# Changing an antibody Fv against an actinomycete carrier domain

The target is a carrier domain-containing protein from Actinomycetes, possibly just one domain of it.

Target sequence: MITETAFIQIVRDELALPLAETDLENDFDKVVSWDSLHLLRLIAAVEKETGKRVSVGKLLSERSLRGIYTLLAA

Starting Fv: VH: EVKLVESGGGLVQPGGSLRLSCATSGFTFSNSIMAWVRQPPGKALEWLAFILDTGVDVTTDYSASVKGRFTISRDNSQSILYLQMNTLRAEDSATYYCARFNLRKSAFDYWGQGTLVTVSA VL: QVLMTQTPLSLPVSLGDQASISCRSSQSVRAGRGFDALEWYLQKPGQSPKLLIYKTSNRFSGVPDRFSGSGSGTDFTLKISRVEAEDLGVYYCFQIQGDPATFGGGTKLEIK

A model of the two together, with the target as the first chain:
Amino acid sequence: MITETAFIQIVRDELALPLAETDLENDFDKVVSWDSLHLLRLIAAVEKETGKRVSVGKLLSERSLRGIYTLLAA
Amino acid sequence: EVKLVESGGGLVQPGGSLRLSCATSGFTFSNSIMAWVRQPPGKALEWLAFILDTGVDVTTDYSASVKGRFTISRDNSQSILYLQMNTLRAEDSATYYCARFNLRKSAFDYWGQGTLVTVSA
Amino acid sequence: QVLMTQTPLSLPVSLGDQASISCRSSQSVRAGRGFDALEWYLQKPGQSPKLLIYKTSNRFSGVPDRFSGSGSGTDFTLKISRVEAEDLGVYYCFQIQGDPATFGGGTKLEIK
């Protein structure tokens, strides 16, 4: 399963976002420049890393990076 | 100005097939999360499918009512969303809407005008 | 399945009245720990649905301030402080937190 550390590294590397660990809890509205392209690239990077596909409906309901990580680590 | 325009609806017999199109303009389609939602006459709205393009792969999700029979797809070069409907049944009779999902709002912020599909013998 | 129960099914009003529409979910529609992901749509006669309220209480662009949304967890309310003719139609609540995404059954706002 993907670790929190690996997830954070994927976000930093693939999305070019300046993340602090506390940003995991923030609503996406508070994450600078977060948009549909970031979600799409995050999904692609995690699917590549883990080999798993996740329900789009579940991904679209998450409003924080913590929520996305929890969904993907399950 | 965001515009979504469905087409391809009509009368079809049970067991038949139909392909719906949704022509889009006024936004960057390739970056957008798109969906189909239907409404049987006089009944509530029912979500059918999501599609998103990760740049590497296309990810889709379907309601149980249509999984295996309907296929959502997109042509990013033409900015068109599609719904291929196979093995149609009477209960598939509805107005079919395409809609854009806004990630920041977690909501469908723009809808087309709909196209009517009638499945009858 | 998350069931979205709307009451009343029909709400006859006079213009200028306050209207209150309820949406109750069978499970929490809380998105993580941040907010409740509950949306309201209005479908006017002969038209497609249009977004009215997102994330429980936020009005979409162009929506008059006589519309307000509230609630949390499983109980949500849409209020219209002074109903106008353009407000007539069917109101739907919607959630995406539960898989599958579901709409409520609708509430028809109509003139008495």

The site is largely helical. It offers hydrophobic side chains (target Leu39, Leu40, Ile43, Val56 and Leu60), acids (Asp27, Asp29 and Glu47) and two loop arginines (Arg53 and Arg63).

All structures and binding effects here come from computation, not experiment. Numbering runs sequentially along each chain and follows no antibody scheme. Binder residues are marked heavy or light; all others belong to the target.

## Heavy Phe101Leu; light Arg30Pro, Asp99Leu and Pro100Thr

This mutant is expected to hurt binding relative to the start, which stays in place. It removes charges from CDR-L1 and CDR-L3 and alters where prolines constrain those loops. Neither design docks reliably, so contacts cannot explain the loss.

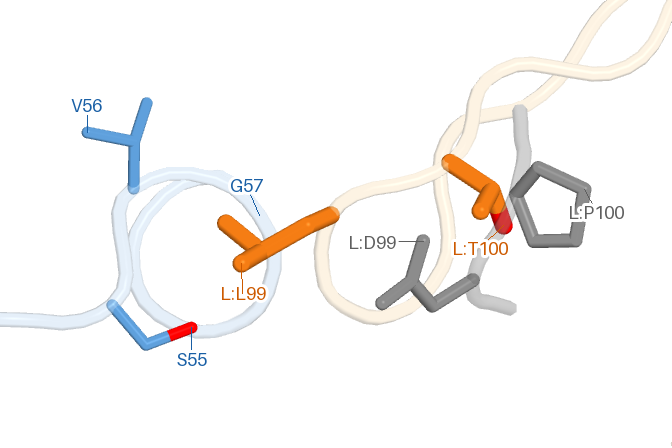
Light Asp99Leu and Pro100Thr near target Ser55, Val56 and Gly57, with old side chains gray, new ones orange and target residues blue. Here and below, any dashes link polar atoms that lie close in one sampled model; the description keeps to bonds found in a majority of the models.

## Heavy Leu103Ser

This single change is predicted to improve binding and gives the best design so far. The Fv now adopts a credible pose, with the CDR-H3 serine grazing target Asp35, Ser36 and Leu39. A small hydroxyl may suit that partly polar spot better than leucine's branched shape.

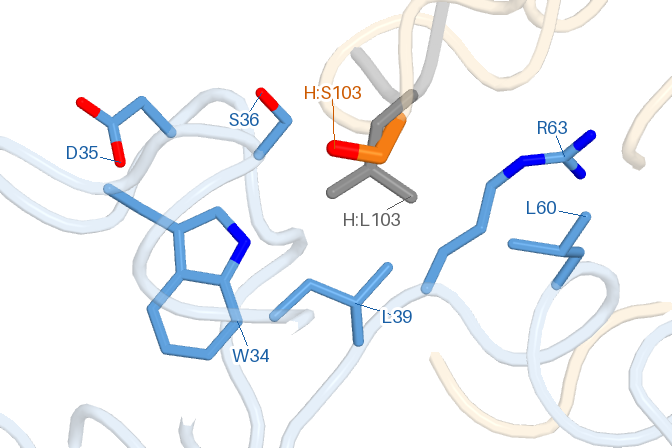
Heavy Leu103Ser beside target Asp35, Ser36 and Leu39.

## Heavy Ile33Val, Phe101Leu and Arg104Thr; light Ile96Glu

The result is a large predicted loss, with no dependable pose. Heavy Arg104 forms a salt bridge to target Asp29 and hydrogen bonds to nearby backbone, which threonine is probably too short to reach. The other three original residues all rest against target Leu60, where less bulk or a new acid could weaken packing.

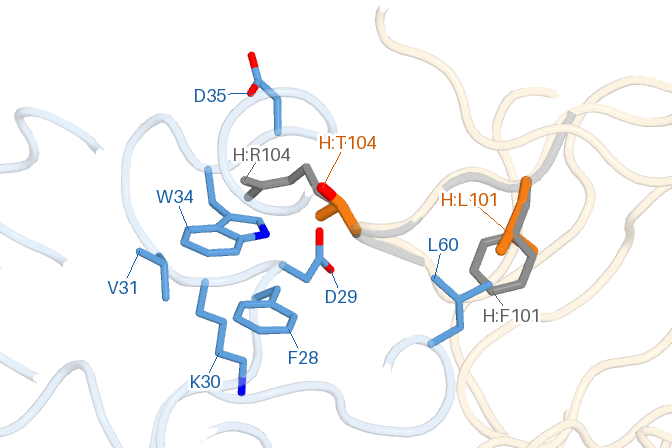
Heavy Arg104Thr and Phe101Leu with target Asp29, Trp34 and Leu60.

## Heavy Leu52Phe and Val58Gln; light Arg33Lys and Ile96Val

This mutant underperforms badly in silico and cannot be placed reliably. Heavy Leu52 in CDR-H2 lies against target Leu40 and Val56, where a ring may be too bulky. Shortening light Ile96 could also loosen its fit against Leu60 and Ser61. The other two positions start with only marginal contact.

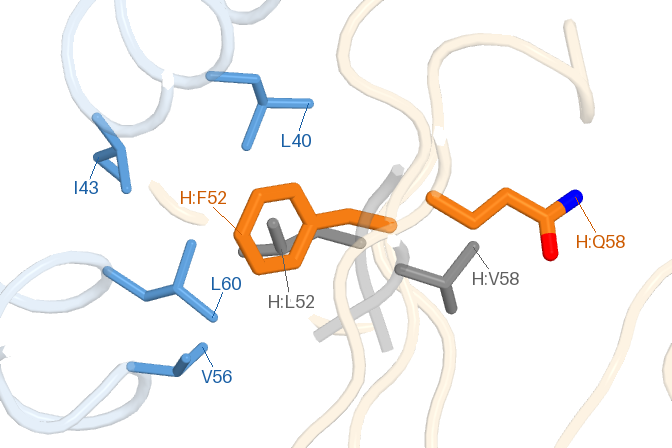
Heavy Leu52Phe and Val58Gln with target Leu40, Ile43 and Val56.

## Heavy Ser30Asn and Phe101Leu; light Arg33Tyr and Ile96Glu

These changes are computed to be strongly unfavorable, and the pose becomes uncertain. Heavy Ser30 and light Arg33 only brush target Leu40 and Glu25, respectively. Suspicion therefore falls on the repeated pair at target Leu60, especially the glutamate, whose charge would be costly to bury.

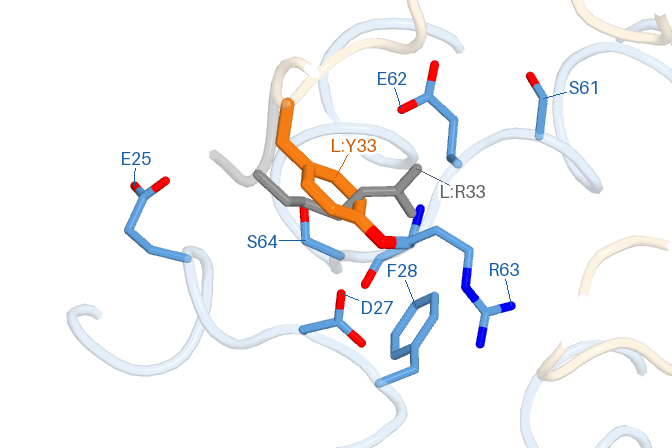
Light Arg33Tyr near target Glu25, Asp27 and Arg63.

## Heavy Thr54Asn, Phe101Leu and Ser103Gly; light Ala37Pro

This set is predicted to impair binding severely, leaving no trustworthy pose. Heavy Thr54 nestles against target Leu40, Ile43 and Ala44, a nonpolar surface that may suit asparagine poorly. Glycine could also loosen CDR-H3, while proline restricts CDR-L1.

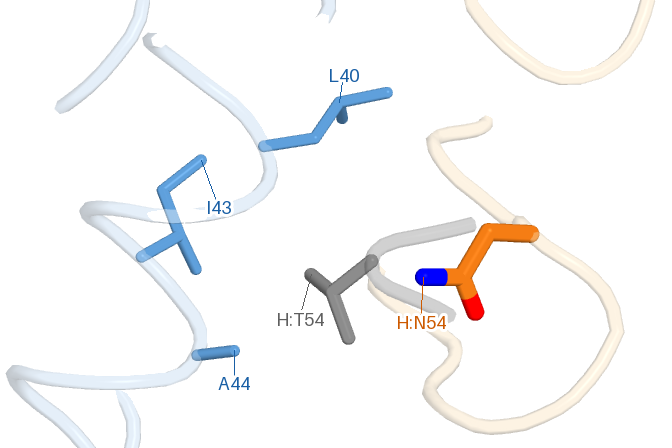
Heavy Thr54Asn against target Leu40, Ile43 and Ala44.

## Heavy Ile33Pro and Val58Met

The pair is expected to hurt, and its docking is unresolved. Heavy Ile33 contacts target Leu60, so proline may both sacrifice packing and distort CDR-H1. Heavy Val58 only skims Arg53 and has less contact to lose.

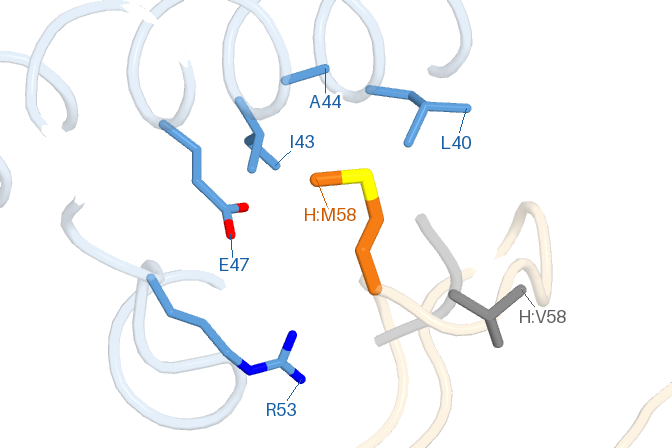
Heavy Val58Met near target Glu47 and Arg53.

## Heavy Ser30Lys, Leu52Phe, Asp57Leu and Ser106Tyr

Here the predicted loss is large, again without a reliable pose. Leucine cannot keep the salt bridge from heavy Asp57 to target Arg53, and tyrosine is unlikely to reproduce the hydrogen bond from heavy Ser106 to Arg63. Heavy Phe52 may again crowd Leu40 and Val56.

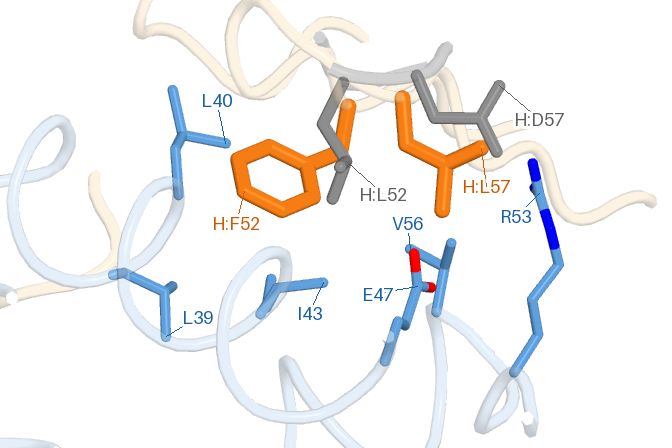
Heavy Leu52Phe and Asp57Leu with target Leu40, Glu47, Arg53 and Val56.

## Light Phe35Tyr and Ala37Leu

This CDR-L1 pair outperforms the best design so far in silico and is carried forward with heavy Ser103. Where light Ala37 hardly reaches target Arg63, leucine lies against both Ser61 and Arg63, plausibly filling spare space. Light Tyr35 keeps the ring's contact with Asp27 but leaves Arg63. The gain comes despite heavy Arg104 losing its hydrogen bond to the Phe28 backbone.

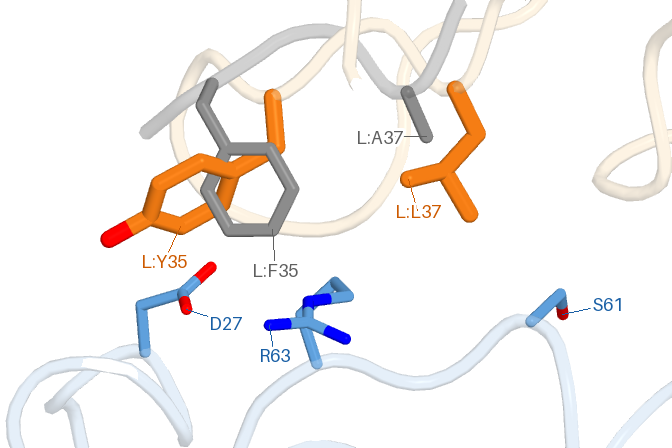
Light Phe35Tyr and Ala37Leu beside target Asp27, Ser61 and Arg63.

## Heavy Thr59Asn and Arg104Pro; light Tyr35Trp and Asp99Gly

The combination is computed to be unfavorable. Proline at heavy 104 gives up the Asp29 salt bridge and the hydrogen bonds to the Asp29 and Trp34 backbone, while heavy Ser103 loses its bond to Ser36. New hydrogen bonds from heavy Asn59 to Glu47 and light Trp35 to Asp27 apparently do not compensate.

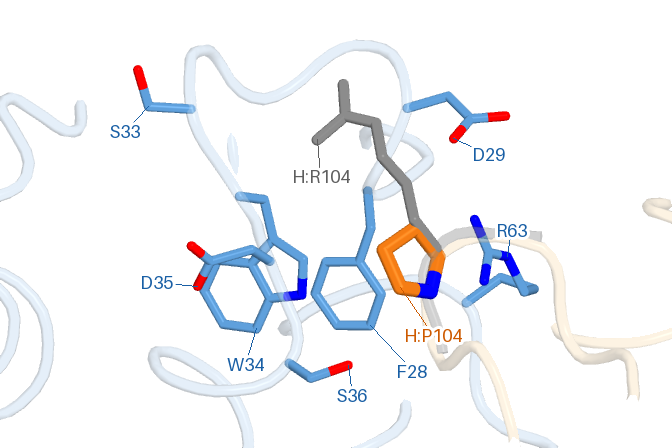
Heavy Arg104Pro with target Asp29, Trp34 and Asp35.

## Heavy Arg104Phe; light Ala31Glu, Ile96Gln and Gln97Tyr

This mutant is expected to hurt considerably and has no convincing placement. Phenylalanine offers neither the charge nor the donors that heavy Arg104 presents to target Asp29 and Trp34. Light Gln96 also puts an amide where isoleucine covers Leu60.

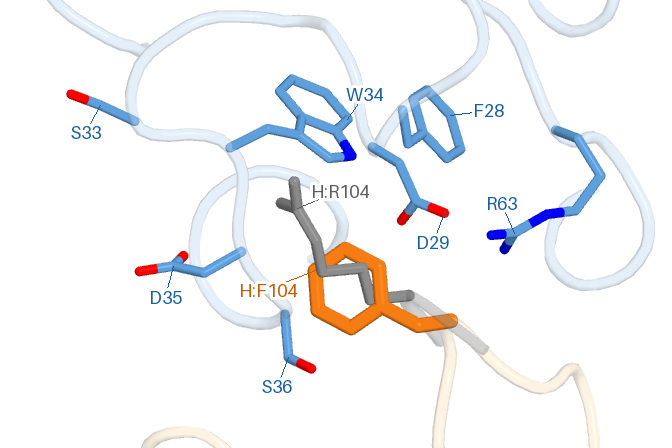
Heavy Arg104Phe near target Phe28, Asp29 and Trp34.

## Heavy Asp57Ser, Phe101Lys, Ser103Phe and Arg104Lys

Together these give a predicted gain, and all four are kept. Heavy Asp57 pairs with target Arg53 but sits close to Glu47; serine removes that likely repulsion, hydrogen bonds to Glu47 and still touches Arg53. Heavy Phe103 trades the bond to Ser36 for hydrophobic contact with Phe28 and Leu39.

Heavy Lys104 retains the bond to the Trp34 backbone without the Asp29 salt bridge, and heavy Lys101 still meets Leu60, presumably through its methylenes. Both salt bridges are thus dispensable in this setting, though no single change can claim the gain.

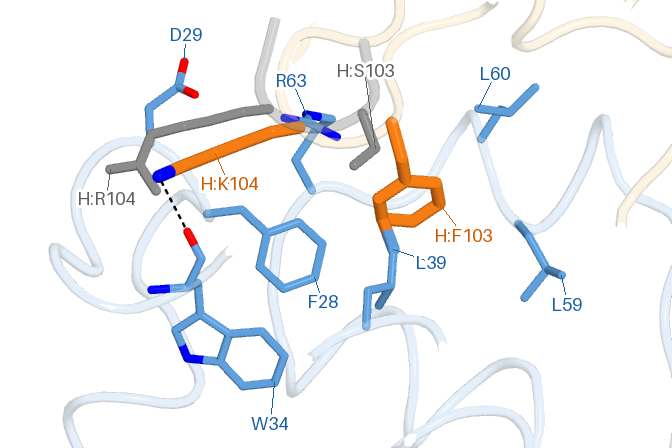
Heavy Arg104Lys and Ser103Phe with target Phe28, Asp29, Trp34 and Leu39.

## Heavy Ser30Thr, Phe50Gly and Phe103Leu; light Tyr54Ile

These changes are predicted to impair binding sharply, and the pose is no longer clear. Glycine deletes the heavy Phe50 ring that covers target Val56 and Leu60, probably leaving a cavity. Leucine at heavy 103 may also fail to match the flat ring's fit against Phe28 and Leu39.

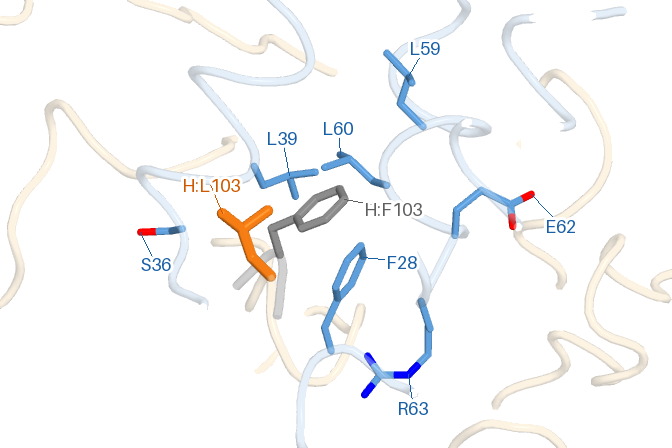
Heavy Phe103Leu near target Phe28, Leu39 and Leu59.

## Heavy Phe103Ile; light Ile96Phe

This pair underperforms by a wide margin in silico. Heavy Ile103 touches target Ser36 and Leu39 but loses Phe28 and its backbone hydrogen bond to Arg63. Light Phe96 still meets Gly57 and Leu60, yet heavy Phe50 comes off Leu60 and heavy Ile33 off Val56. The new shapes seem to disturb their neighbors' packing.

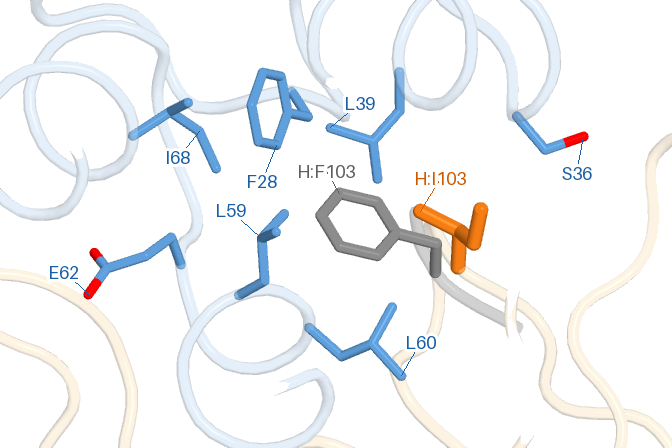
Heavy Phe103Ile with target Phe28, Ser36 and Leu39.

## Heavy Ile33Val, Thr59Ile and Ser106Asn; light Leu37Phe

The mutant is computed to be highly unfavorable. Heavy Val33 no longer reaches target Val56, and heavy Ile59 lacks the hydroxyl that bonds to Arg53. Heavy Asn106 and light Phe37 keep their partners, but their bulk may shift the interface: heavy Phe50 loses Leu60, and heavy Phe103 its bond to Arg63.

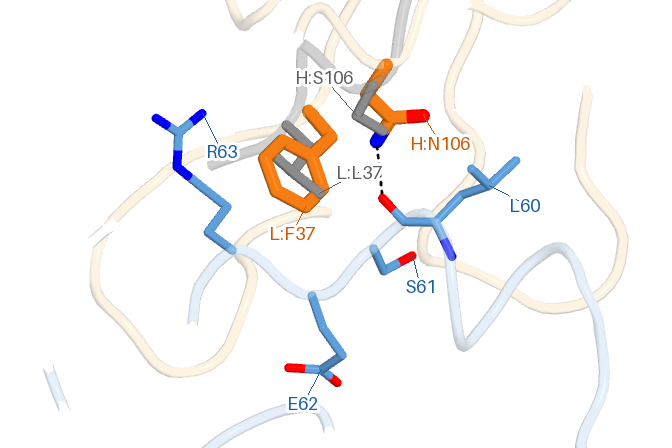
Light Leu37Phe and heavy Ser106Asn beside target Leu60, Ser61 and Arg63.

## Heavy Lys105Arg and Ala107Leu; light Thr56Val and Pro100Thr

This set is expected to help and becomes the best design so far. Heavy Arg105 only grazes target Asp29 and Arg63, and the other three make no lasting contact, so the effect is probably indirect, perhaps through loop shape. Heavy Thr54 gains a hydrogen bond to Glu47, the heavy Lys104 backbone gains one to Ser36, and heavy Phe103 exchanges Phe28 for Ile43. Light Lys55 also no longer sits close to the like charge of Arg63.

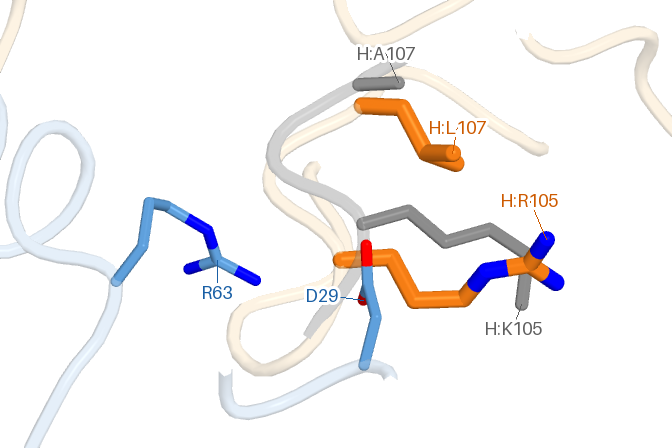
Heavy Lys105Arg and Ala107Leu with target Asp29 and Arg63.

## Heavy Phe50Met, Val58Ile and Ser106Thr; light Tyr35Arg

The outcome is a predicted loss. Light Arg35 loses the tyrosine's contacts with target Asp27 and Arg63, and heavy Thr106 lacks serine's hydrogen bond to the Leu60 backbone. Heavy Met50 and Ile58 preserve their contacts, making them less obvious causes.

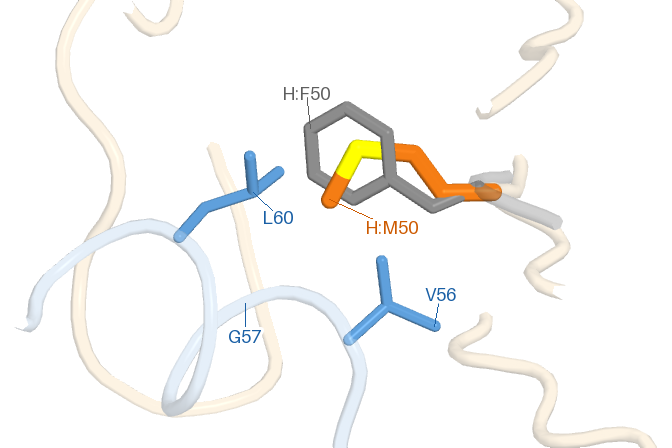
Heavy Phe50Met against target Val56, Gly57 and Leu60.

## Heavy Val58Trp; light Ile96His

These two are predicted to impair binding greatly. The more polar light His96 keeps target Leu60 but loses Gly57. Heavy Trp58 retains its backbone bond to Arg53, yet nearby heavy Thr59 and Asp61 both leave Ser55, suggesting that the indole displaces this stretch.

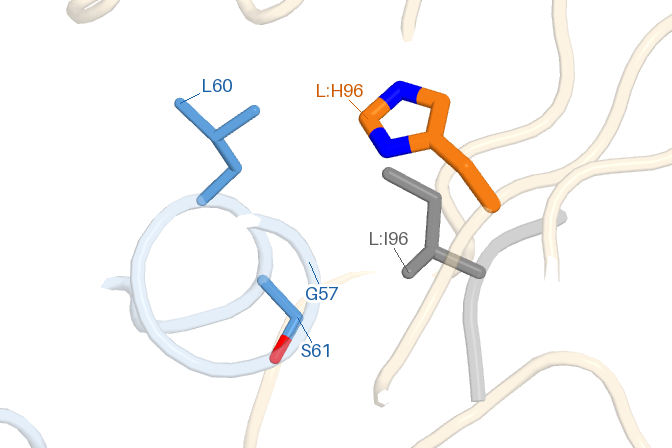
Light Ile96His beside target Gly57, Leu60 and Ser61.

## The overall best design and what the target wants

The overall best is the mutant that adds heavy Lys105Arg and Ala107Leu with light Thr56Val and Pro100Thr. Relative to the start, it also carries heavy Asp57Ser, Phe101Lys, Leu103Phe and Arg104Lys, and light Phe35Tyr and Ala37Leu. It is predicted to bind far better than the start, with a confidently modelled interface.

Its sequence: VH: EVKLVESGGGLVQPGGSLRLSCATSGFTFSNSIMAWVRQPPGKALEWLAFILDTGVSVTTDYSASVKGRFTISRDNSQSILYLQMNTLRAEDSATYYCARKNFKRSLFDYWGQGTLVTVSA VL: QVLMTQTPLSLPVSLGDQASISCRSSQSVRAGRGYDLLEWYLQKPGQSPKLLIYKVSNRFSGVPDRFSGSGSGTDFTLKISRVEAEDLGVYYCFQIQGDTATFGGGTKLEIK

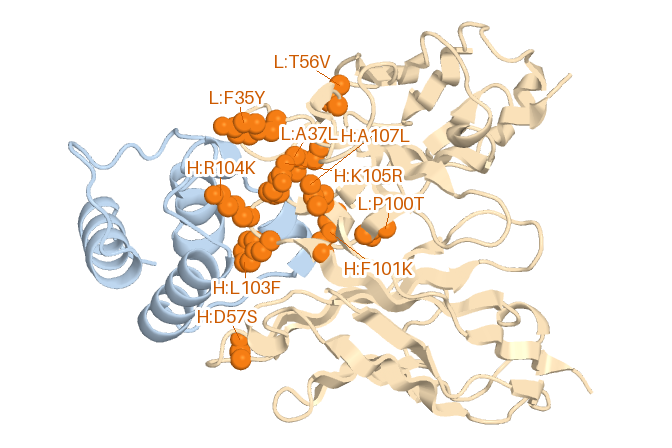
The whole complex, with the target pale blue, the binder pale orange and side chains that differ from the start as orange spheres.

The predictions favor a closely fitted hydrophobic cover over target Val56 and Leu60, supplied by heavy Ile33, Phe50 and Leu52 and light Ile96. In CDR-H3, they favor an aromatic ring at heavy 103 against Leu39, Ile43 and Leu59, a long cationic donor at heavy 104 for the Trp34 backbone, and a small serine at heavy 106 for the Leu60 backbone.

Around that core, they favor hydroxyls at heavy 54 and 57 for target Glu47, tyrosine at light 35 and leucine at light 37 along Arg63, and light Lys55 pairing with Asp27 and Asp29.

They disfavor trimming the hydrophobic cover, putting leucine or isoleucine at heavy 103, removing the charge at heavy 104, and replacing light Ile96, which accompanies a large predicted loss every time. Only heavy Leu103Ser is tested alone, so the other preferences are inferences from grouped changes and modelled contacts.